# An antibody Fv against methylated-DNA--[protein]-cysteine S-methyltransferase

The starting design is an antibody Fv that sits across loops and a neighboring helical surface of methylated-DNA--[protein]-cysteine S-methyltransferase from a Syntrophomonadaceae bacterium. The heavy chain (HC) supplies most of the contact, with help from the light chain (LC). All structures and binding effects here are computed, not measured.

Target sequence, possibly one domain of the protein: MKEAFRQLELYLAGKLKRFDLPLKAEGTPFMKKVWEKLVEVPYGTTASYKDLAIASGNPKAVRAVGMANARNPIAIFIPCHRIIGTNGKLVGYGGGLELKTWLLDMEASHSLEELPGR

Starting design: VH: QVQLVQSGAEVKKPGSSVKVSCKASGGTLSKYFVSWVRQAPGQGLEWMGGILQRYRYKNYAQKFQGRVTITADESTSTAYMELSSLRSEDTAVYYCARDNREVSYPDPGGGYGMDIWGQGTTVTVSS VL: QSALTQPASVSASPGQSITISCTGTSSDVDDYEDVSWYQQHPGKAPKLLIFDDSKRASGVSHRFSGSKSGNTASLTISGLQAEDEADYYCASDFESEGRVFGTGTKVTVL

Backbone model:
């Protein structure tokens, strides 16, 4: 969709911090809940798999949350790159590993630029 | 050579709060996981929580959840730990410590260790 | 509830070797991560000896070695010297607990 590409271009340039798109992702009810909560992780921040399990309503389901994060069908729009291991340590997430680091660093570098002009 | 210098000793009343600072010189903190660790007199080491400031990630030990707030200021290379609702059993030496490796994504594997420690800050809570 | 259990004390004569165990107890399978070891002399901050189970920190004597097998990590101090008299702590990361220190071991040089 042309609007999705427009927003993605702005995001990659550091000029968009929240997507406004109708997102449809197929999966189990639990997976959809996880992706819904993933979208809530703010730009320039991160959360752990444990945090996501708690937010998704099953604090014991950390492995299942990791699987849902890995099966995210629309990366970047559902920000799975923002999920990290406990205490900031994580064994690799498949595919796009250099991209994940780049996205995290890009978001970190743009997180405070938006102080309102007065 | 990175050094961590902590703020000075404090004497506090029960029910009050304390905020301890930890400033890095000769290096940075923002890409490293930084921990706060305390030790009551005659007791072992107790991890309170930590922060990875670059990615705005914090983790608190369950025992201190709700009473501890850990923050950092990247521009001054300083981390802070604030403990509220102080009790006499909070009397301890409080340390900050930085991990020996920057956190990377994905993690290349292998463990971390806390290799740079502050000198410690004695907090005494007396009624 | 995750815990790292160490013996309360170990003693030996100068020149001998000692081994300090650090045994993880966890309700979650494979929640016990790589281990680090710390030496602490009275009134001093802890000093990192070993990380990643067996890697010596910079400047640490080769008399210190670490290993891990199953749910137990070990720190071995060979050629025990008077200056090795201190408290020793293991530490590791746990999924639900964050970072956890062991119970500590006081080493006495006889």
């Amino acid at each position: 969709m042309k609007e999705a590409f427009r927003q993605l271009e702005l995001y990659l340039a550091g000029k968009l911090k929240r997507f406004d798109l109708p997102l449809k992702a197929e999966g189990t009810p639990f997976m959809k809940k996880v992706w819904e909560k993933l979208v809530e992780v703010p730009y320039g921040t991160t959360a752990s798999y444990k945090d996501l399990a708690i937010a998704s309503g099953n604090p014991k389901a950390v492995r299942a949350v990791g699987m849902a994060n890995a099966r995210n069908p629309i990366a970047i729009f559902i920000p799975c790159h923002r999920i990290i291991g406990t205490n900031g340590k994580l064994v690799g997430y498949g595919g796009g590993l250099e991209l994940k680091t780049w996205l995290l660093d890009m978001e970190a570098s743009h997180s405070l630029e938006e102080l309102p002009g007065r | 050579q990175v050094q961590l210098v902590q703020s000075g000793a404090e004497v506090k009343k029960p029910g009050s709060s304390v905020k301890v600072s930890c400033k890095a010189s000769g290096g940075t903190l923002s890409k490293y996981f930084v921990s706060w660790v305390r030790q009551a007199p005659g007791q072992g080491l107790e991890w309170m929580g930590g922060i990875l400031q670059r990615y705005r990630y914090k983790n608190y030990a369950q025992k201190f959840q709700g009473r501890v707030t850990i923050t950092a200021d990247e521009s001054t290379s300083t981390a802070y730990m604030e403990l509220s609702s102080l009790r006499s059993e909070d009397t301890a030496v409080y340390y900050c410590a930085r991990d020996n490796r920057e956190v990377s994504y994905p993690d290349p594997g292998g463990g971390y260790g806390m290799d740079i420690w502050g000198q410690g800050t004695t907090v005494t809570v007396s009624s | 509830q995750s815990a790292l259990t160490q013996p309360a004390s170990v003693s030996a004569s100068p020149g001998q070797s000692i081994t300090i165990s650090c045994t993880g107890t966890s309700s979650d399978v494979d929640d016990y991560e790589d281990v680090s070891w710390y030496q602490q002399h009275p009134g001093k901050a802890p000093k990192l000896l070993i990380f990643d189970d067996s890697k010596r920190a910079s400047g640490v004597s080769h008399r210190f070695s670490g290993s891990k097998s199953g749910n137990t990590a070990s720190l071995t101090i060979s050629g025990l010297q008077a200056e090795d008299e201190a408290d020793y702590y293991c530490a590791s990361d746990f999924e639900s607990e964050g970072r956890v220190f062991g119970t500590g071991t006081k080493v006495t040089v006889l």

Numbering runs sequentially along each chain, without an antibody scheme. In CDR-H2, HC Tyr55 pairs its backbone with target Thr46 and rests against the helix carrying Leu104, Asp105 and Ala108. The target loop from Ile84 to Leu90 meets HC Phe33, HC Tyr57, CDR-H3 and LC Asp93. Each mutant is compared with the reference, meaning the best design so far.

## The heavy chain around target Asn87 and Gly88

The first mutant is HC L52F/R54M. HC Leu52 grazes target Gly88, and HC Arg54 lies against target Ala108. Predicted affinity is lower, so the starting design stays. No reliable pose emerges, and the loss cannot be assigned to either substitution.

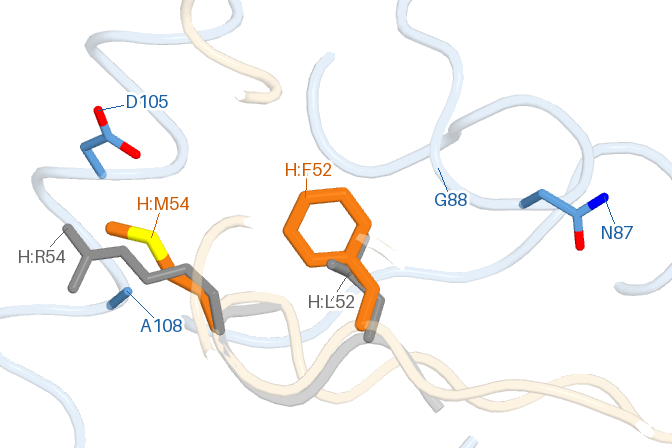
HC L52F/R54M near target Asn87, Gly88, Asp105 and Ala108, with old side chains gray, new ones orange and target residues blue. These views use one predicted model apiece and draw its polar contacts as dashes; the text goes by what most predictions agree on, which may be fewer bonds.

HC F33H/V103H replaces the side chains resting on target Asn87 and Gly88, respectively. The calculation disfavors the pair, and it is dropped. The histidines cannot be placed with confidence, though added polarity may suit one or both packing sites poorly.

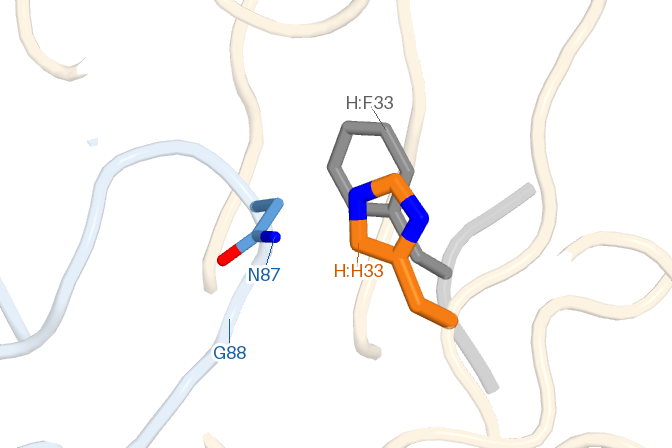
HC F33H beside target Asn87 and Gly88.

HC Y57F removes a hydroxyl from a tyrosine that contacts target Ser48, Ile84, Asn87 and Gly88 and hydrogen-bonds to the Asn87 backbone. The modelled interaction gets stronger, and this mutant becomes the reference.

The pose shifts, setting HC Phe57 against target Ala47, Ser48, Ile84, Thr86 and Gly88. LC Glu95 gains a hydrogen bond to the target Thr86 backbone, while HC Asn59 loses its bond to target Asn87. With no hydroxyl to satisfy, the ring probably settles more comfortably between the two target loops.

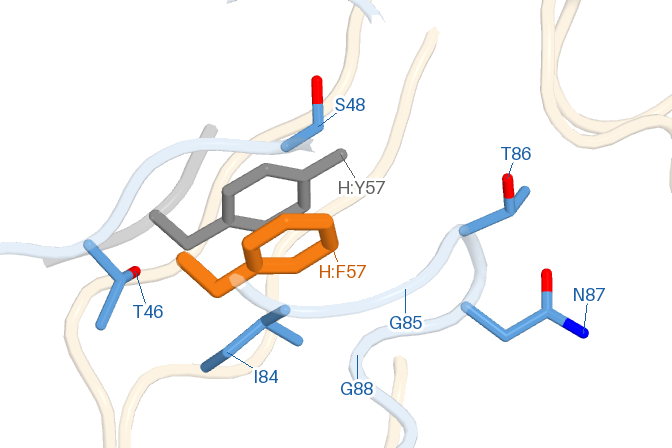
HC Y57F among target Thr46, Ser48 and Ile84 through Gly88.

In HC Y55D with LC D93V, the outgoing tyrosine has a backbone hydrogen bond to target Thr46 and leans on Leu104 and Asp105. The outgoing aspartate touches and hydrogen-bonds to target Asn87. Predicted affinity is far lower, and neither substitution is kept. There is no dependable pose to inspect. Putting a carboxylate near target Asp105 and taking a polar partner from Asn87 could both be costly.

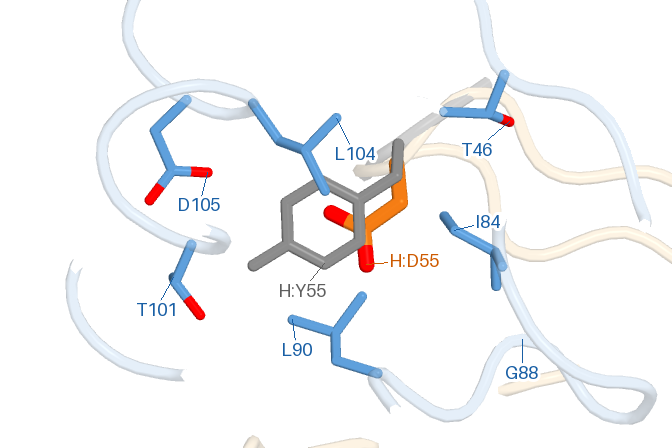
HC Y55D overlaid on the earlier design's pose, near target Thr46, Leu104 and Asp105.

HC F33N alone exchanges the ring on target Asn87 for a small amide. It is strongly disfavored by the calculation, and the reference stands. The bound arrangement becomes uncertain, but the result suggests that a broad nonpolar face matters here, which also fits the earlier histidine mutant.

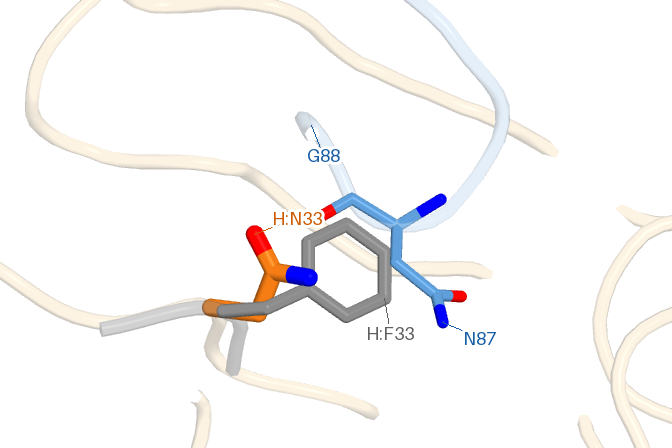
HC F33N superimposed on the earlier design's pose, with target Asn87 and Gly88.

## The rim and CDR-H3

HC R56I changes an arginine that only skims target Gly44, Thr46, Ser111 and Glu113. Predicted affinity is essentially unchanged, so the arginine stays. The isoleucine lies against target Thr45, suggesting that this edge position can do without a positive charge.

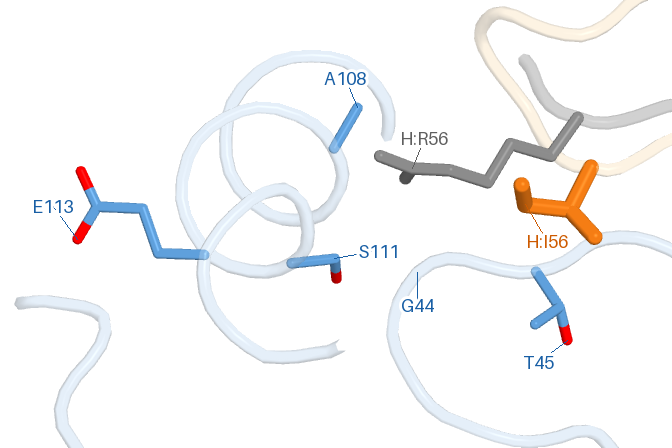
HC R56I with target Gly44, Thr45, Ser111 and Glu113.

LC G98L adds a side chain where glycine makes glancing contact with target Thr86. The modelled interaction gets much weaker, and glycine is retained. No trustworthy pose shows why. Leucine may crowd the site, or CDR-L3 may need a backbone shape that glycine adopts more easily.

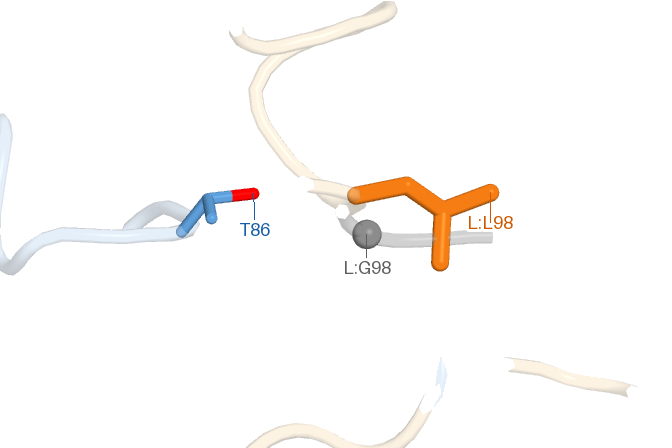
LC G98L next to target Thr86.

HC Y105F comes with LC R99V. In the reference, the tyrosine lies along target Leu97, Glu98 and Thr101, and the arginine just reaches target Asn87. The calculation heavily disfavors this mutant, which is set aside. Its placement is unresolved, and the effects of losing the hydroxyl and the arginine cannot be separated.

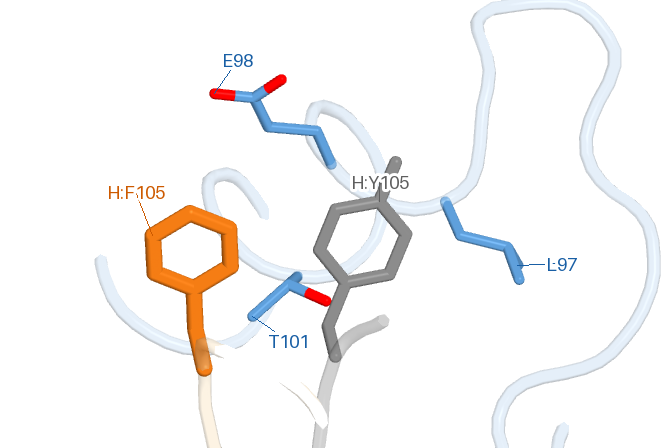
HC Y105F laid over the earlier design's pose, beside target Leu97, Glu98 and Thr101.

HC Y105T/Y112R replaces that same tyrosine on target Leu97, Glu98 and Thr101, along with the one against target Lys89. Predicted affinity is much higher, and both substitutions enter the reference.

HC Thr105 has no persistent target contact, whereas HC Arg112 hydrogen-bonds to the backbone of target Asn87. HC Tyr55 also gains packing against target Thr46. Arginine is a good donor to backbone carbonyls, and a smaller residue at HC 105 may let the Fv seat better, but either change could be responsible.

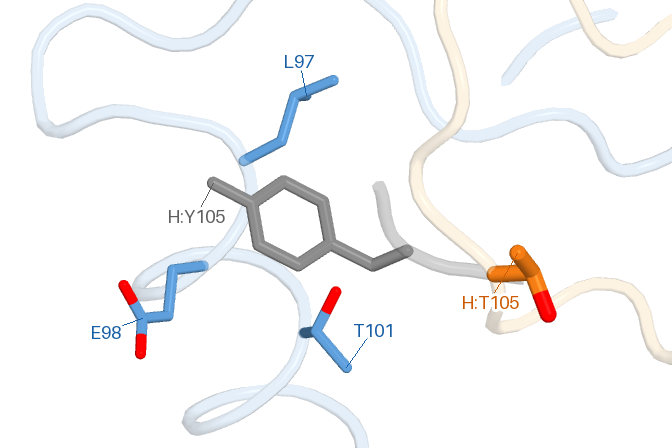
HC Y105T with target Leu97, Glu98 and Thr101.

## CDR-H2 along target Thr45 to Ser48

HC Y55R alters a residue that pairs backbones with target Thr46, contacts Thr46, Leu104 and Asp105, and hydrogen-bonds to Asp105. The modelled interaction becomes far weaker, so tyrosine remains.

The arginine forms a salt bridge with target Asp105, touches Ile84 and Leu104, and keeps a hydrogen bond to Thr46, but the backbone pairing is gone. HC Arg54, Phe57 and Val103 lose their packing on target Ala108, Thr46 and Gly88, respectively, although HC Leu52 picks up the last of these. A salt bridge apparently cannot replace the fit of the ring.

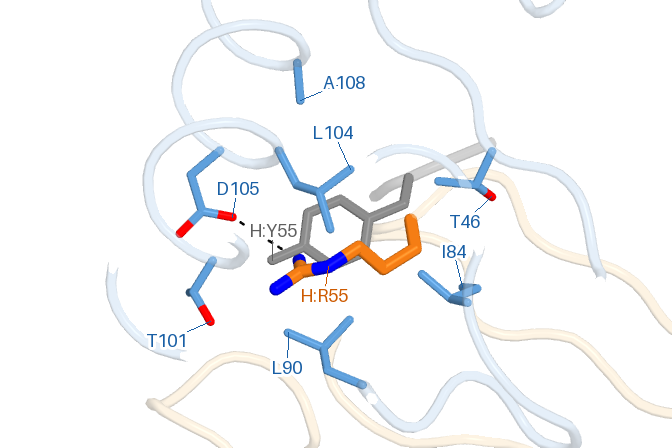
HC Y55R among target Thr46, Ile84, Leu104 and Asp105.

HC R56S/P106K swaps an arginine resting on target Thr45 and a proline resting on target Leu97. Predicted affinity comes out lower, leaving the reference in place. Serine still reaches target Thr45, but lysine finds no lasting partner. HC Tyr55 loses packing on target Thr46, while HC Pro108 and LC Glu95 gain contact with target Leu97 and Gly85. Losing proline's rigidity may unsettle CDR-H3, though serine could contribute to the loss too.

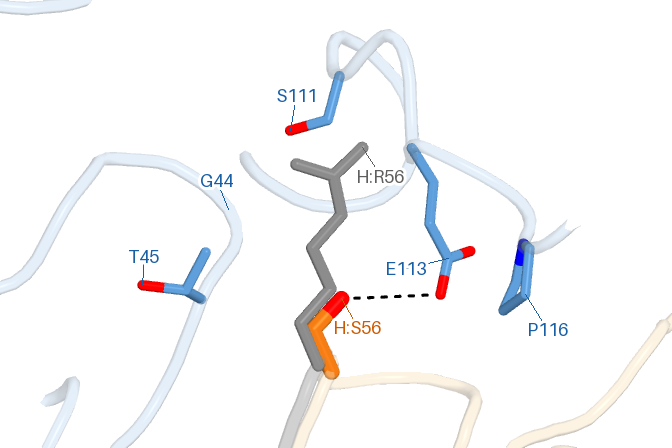
HC R56S near target Gly44, Thr45, Ser111 and Glu113.

HC F57Y/R112Y restores two starting residues. The phenylalanine now spans target Thr46 to Ser48, Ile84, Thr86 and Gly88, and the arginine bonds to the target Asn87 backbone. The reversion is disfavored by the calculation and is not kept.

HC Tyr57 covers a smaller patch, target Ser48, Ile84 and Asn87, and HC Tyr112 returns to target Lys89. That lysine's salt bridge moves from LC Asp34 to LC Asp93. Since HC Thr105 is still present, it does not seem to account for the gains so far by itself.

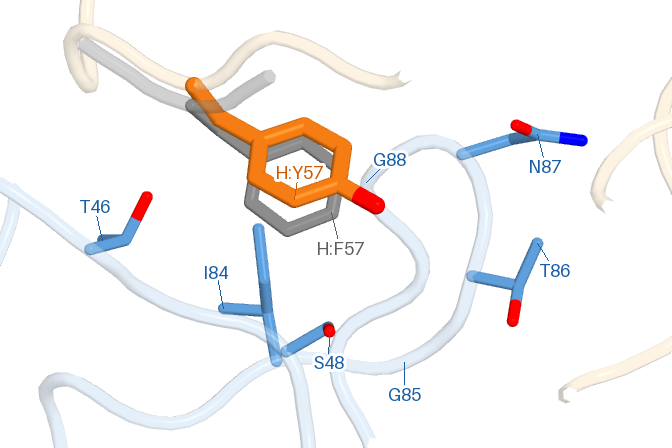
HC F57Y with target Ser48, Ile84, Asn87 and their neighbors.

HC F57N with LC D93K replaces the same ring between the target loops and reverses the charge of a residue hydrogen-bonded to target Asn87. Predicted affinity is much lower, and the reference holds. The asparagine bonds to target Thr46 but packs only against Ile84, and the lysine touches target Asn87 without a hydrogen bond. HC Asn59 and LC Glu95 make new contacts with target Thr86, which presumably cannot offset those losses.

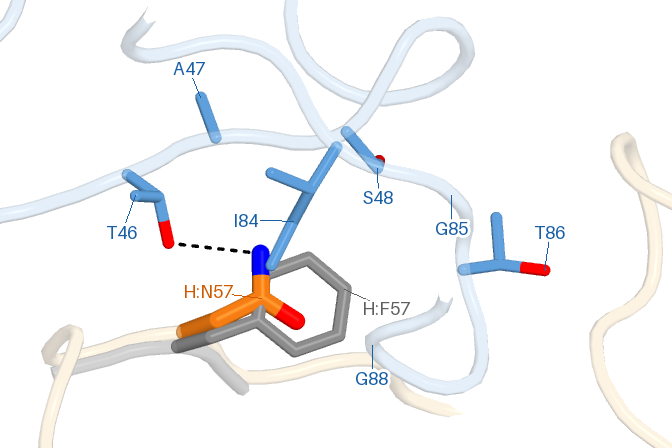
HC F57N amid target Thr46 to Ser48, Ile84 to Thr86, and Gly88.

## CDR-L3 and the target's helical surfaces

LC D93Q/S96E changes the aspartate bonded to target Asn87 and a serine that brushes target Lys50 and Val62. The modelled interaction is about as strong as before, so neither is adopted. Glutamine preserves the hydrogen bond and packing, suggesting that LC 93 need not be charged. LC Glu96 makes a backbone hydrogen bond to target Lys50 and touches Val62, and LC Asp28 gains a salt bridge to target Arg63. The contacts do not explain the lack of a gain.

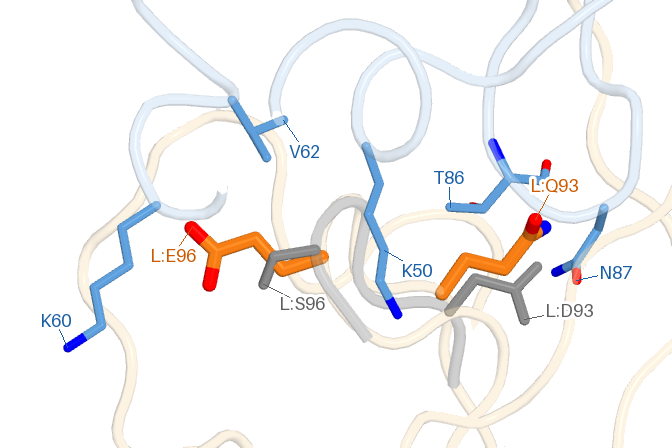
LC D93Q/S96E with target Lys50, Val62, Thr86 and Asn87.

HC S104D puts a charge where serine lightly contacts target Thr101. The calculation strongly disfavors it, and serine stays. Aspartate only grazes target Leu90 and Thr101, yet HC Tyr55 loses its backbone pairing and packing with target Thr46, and HC Arg54 leaves target Ala108. A carboxylate without a partner may be nudging the Fv out of position.

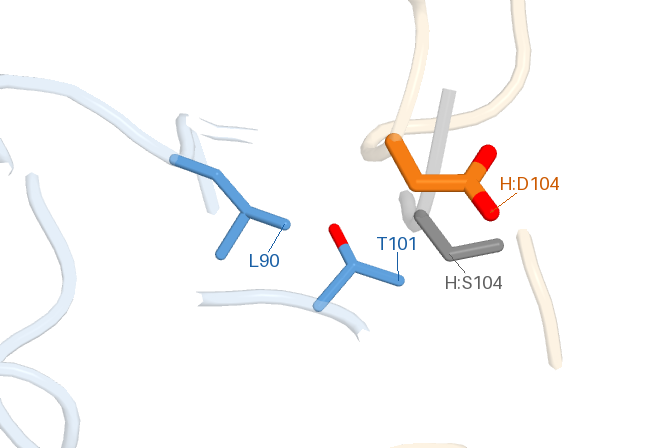
HC S104D beside target Leu90 and Thr101.

HC Y55R is next combined with LC E95S. The tyrosine engages target Thr46, Leu104 and Asp105, while the glutamate contacts target Tyr49 and Thr86 and bonds to the latter's backbone. Predicted affinity is far lower, and both are discarded.

This time arginine keeps the backbone pairing with target Thr46 while forming the Asp105 salt bridge. Serine hardly reaches the target. Packing is lost between HC Arg54 and target Ala108 and between LC Asp93 and target Asn87, while HC Leu52 gains target Gly88. Together, the arginine mutants suggest that the tyrosine side chain matters beyond backbone pairing, although serine may share the blame here.

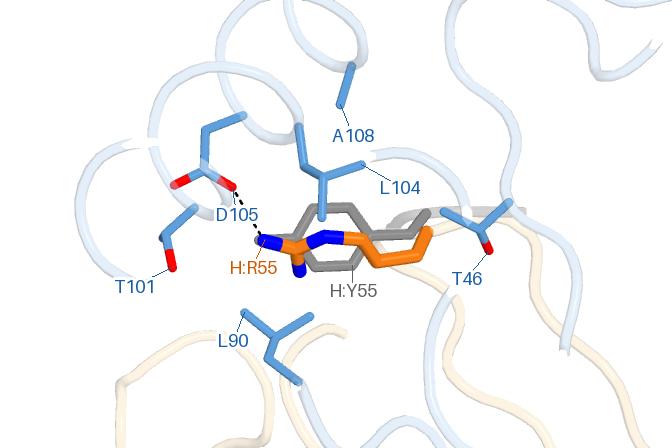
HC Y55R near target Thr46, Leu104, Asp105 and Ala108.

HC R54W is paired with LC E95Q. The arginine has a salt bridge to target Asp105 and touches Ala108, and the glutamate sits on target Tyr49 and Thr86. This mutant is favored by the calculation and becomes the reference.

Tryptophan hydrogen-bonds to target Asp105 and covers Ala108 and Ser109. Glutamine keeps only the contact with target Tyr49. The indole plausibly suits the helix by combining a donor with a broad packing surface, but neither substitution is tested alone.

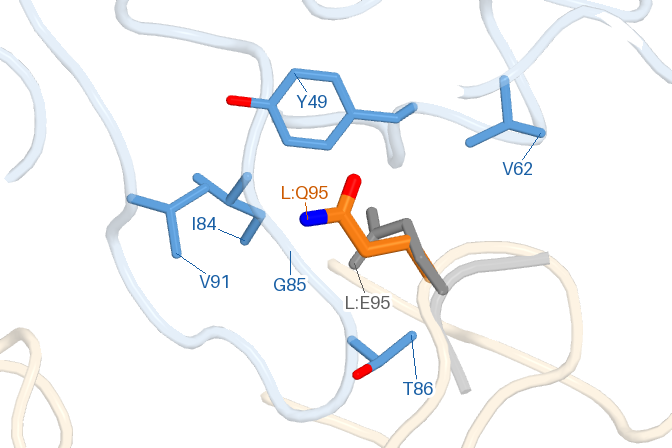
LC E95Q with target Tyr49, Val62 and Ile84 to Thr86.

## The whole interface

The best design carries HC R54W/Y57F/Y105T/Y112R and LC E95Q. Its predicted affinity is far higher than that of the start, and its interface is modelled with confidence.

Final design: VH: QVQLVQSGAEVKKPGSSVKVSCKASGGTLSKYFVSWVRQAPGQGLEWMGGILQWYRFKNYAQKFQGRVTITADESTSTAYMELSSLRSEDTAVYYCARDNREVSTPDPGGGRGMDIWGQGTTVTVSS VL: QSALTQPASVSASPGQSITISCTGTSSDVDDYEDVSWYQQHPGKAPKLLIFDDSKRASGVSHRFSGSKSGNTASLTISGLQAEDEADYYCASDFQSEGRVFGTGTKVTVL

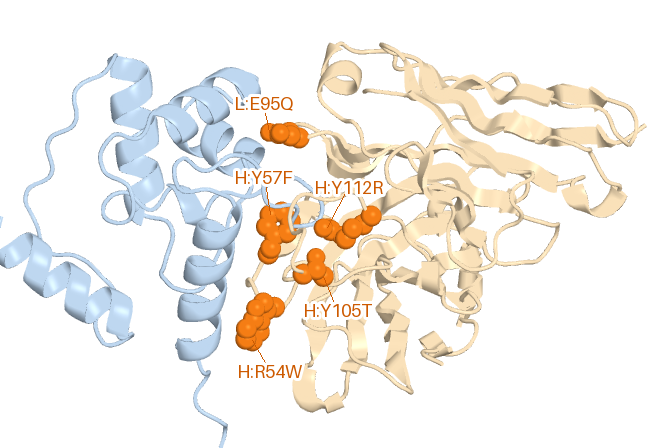
The final complex, with the target pale blue, the binder pale orange and side chains that differ from the start as orange spheres.

The predictions favor an aromatic CDR-H2. HC Tyr55 links target Thr46 to the Leu104 and Asp105 surface, and HC Phe57 fits between the loops bearing target Ser48 and Ile84. HC Trp54, favored together with LC Gln95, extends the contact along the helix.

Around target Asn87, they favor a nonpolar ring at HC 33 and a hydrogen-bonding partner such as aspartate or glutamine at LC 93. Arginine at HC 112, favored alongside threonine at HC 105, reaches that loop's backbone. In the final model, LC Asp34 and Asp31 supply negative charge for target Lys89 and Arg63, while HC 56 is a rim position that also tolerates isoleucine.

The calculations argue against replacing the rings at HC 33, 55 and 57 with polar or charged side chains, placing aspartate at HC 104, or enlarging LC Gly98 to leucine. They also favor preserving the fit of CDR-H2 over adding a salt bridge or hydrogen bond at its expense.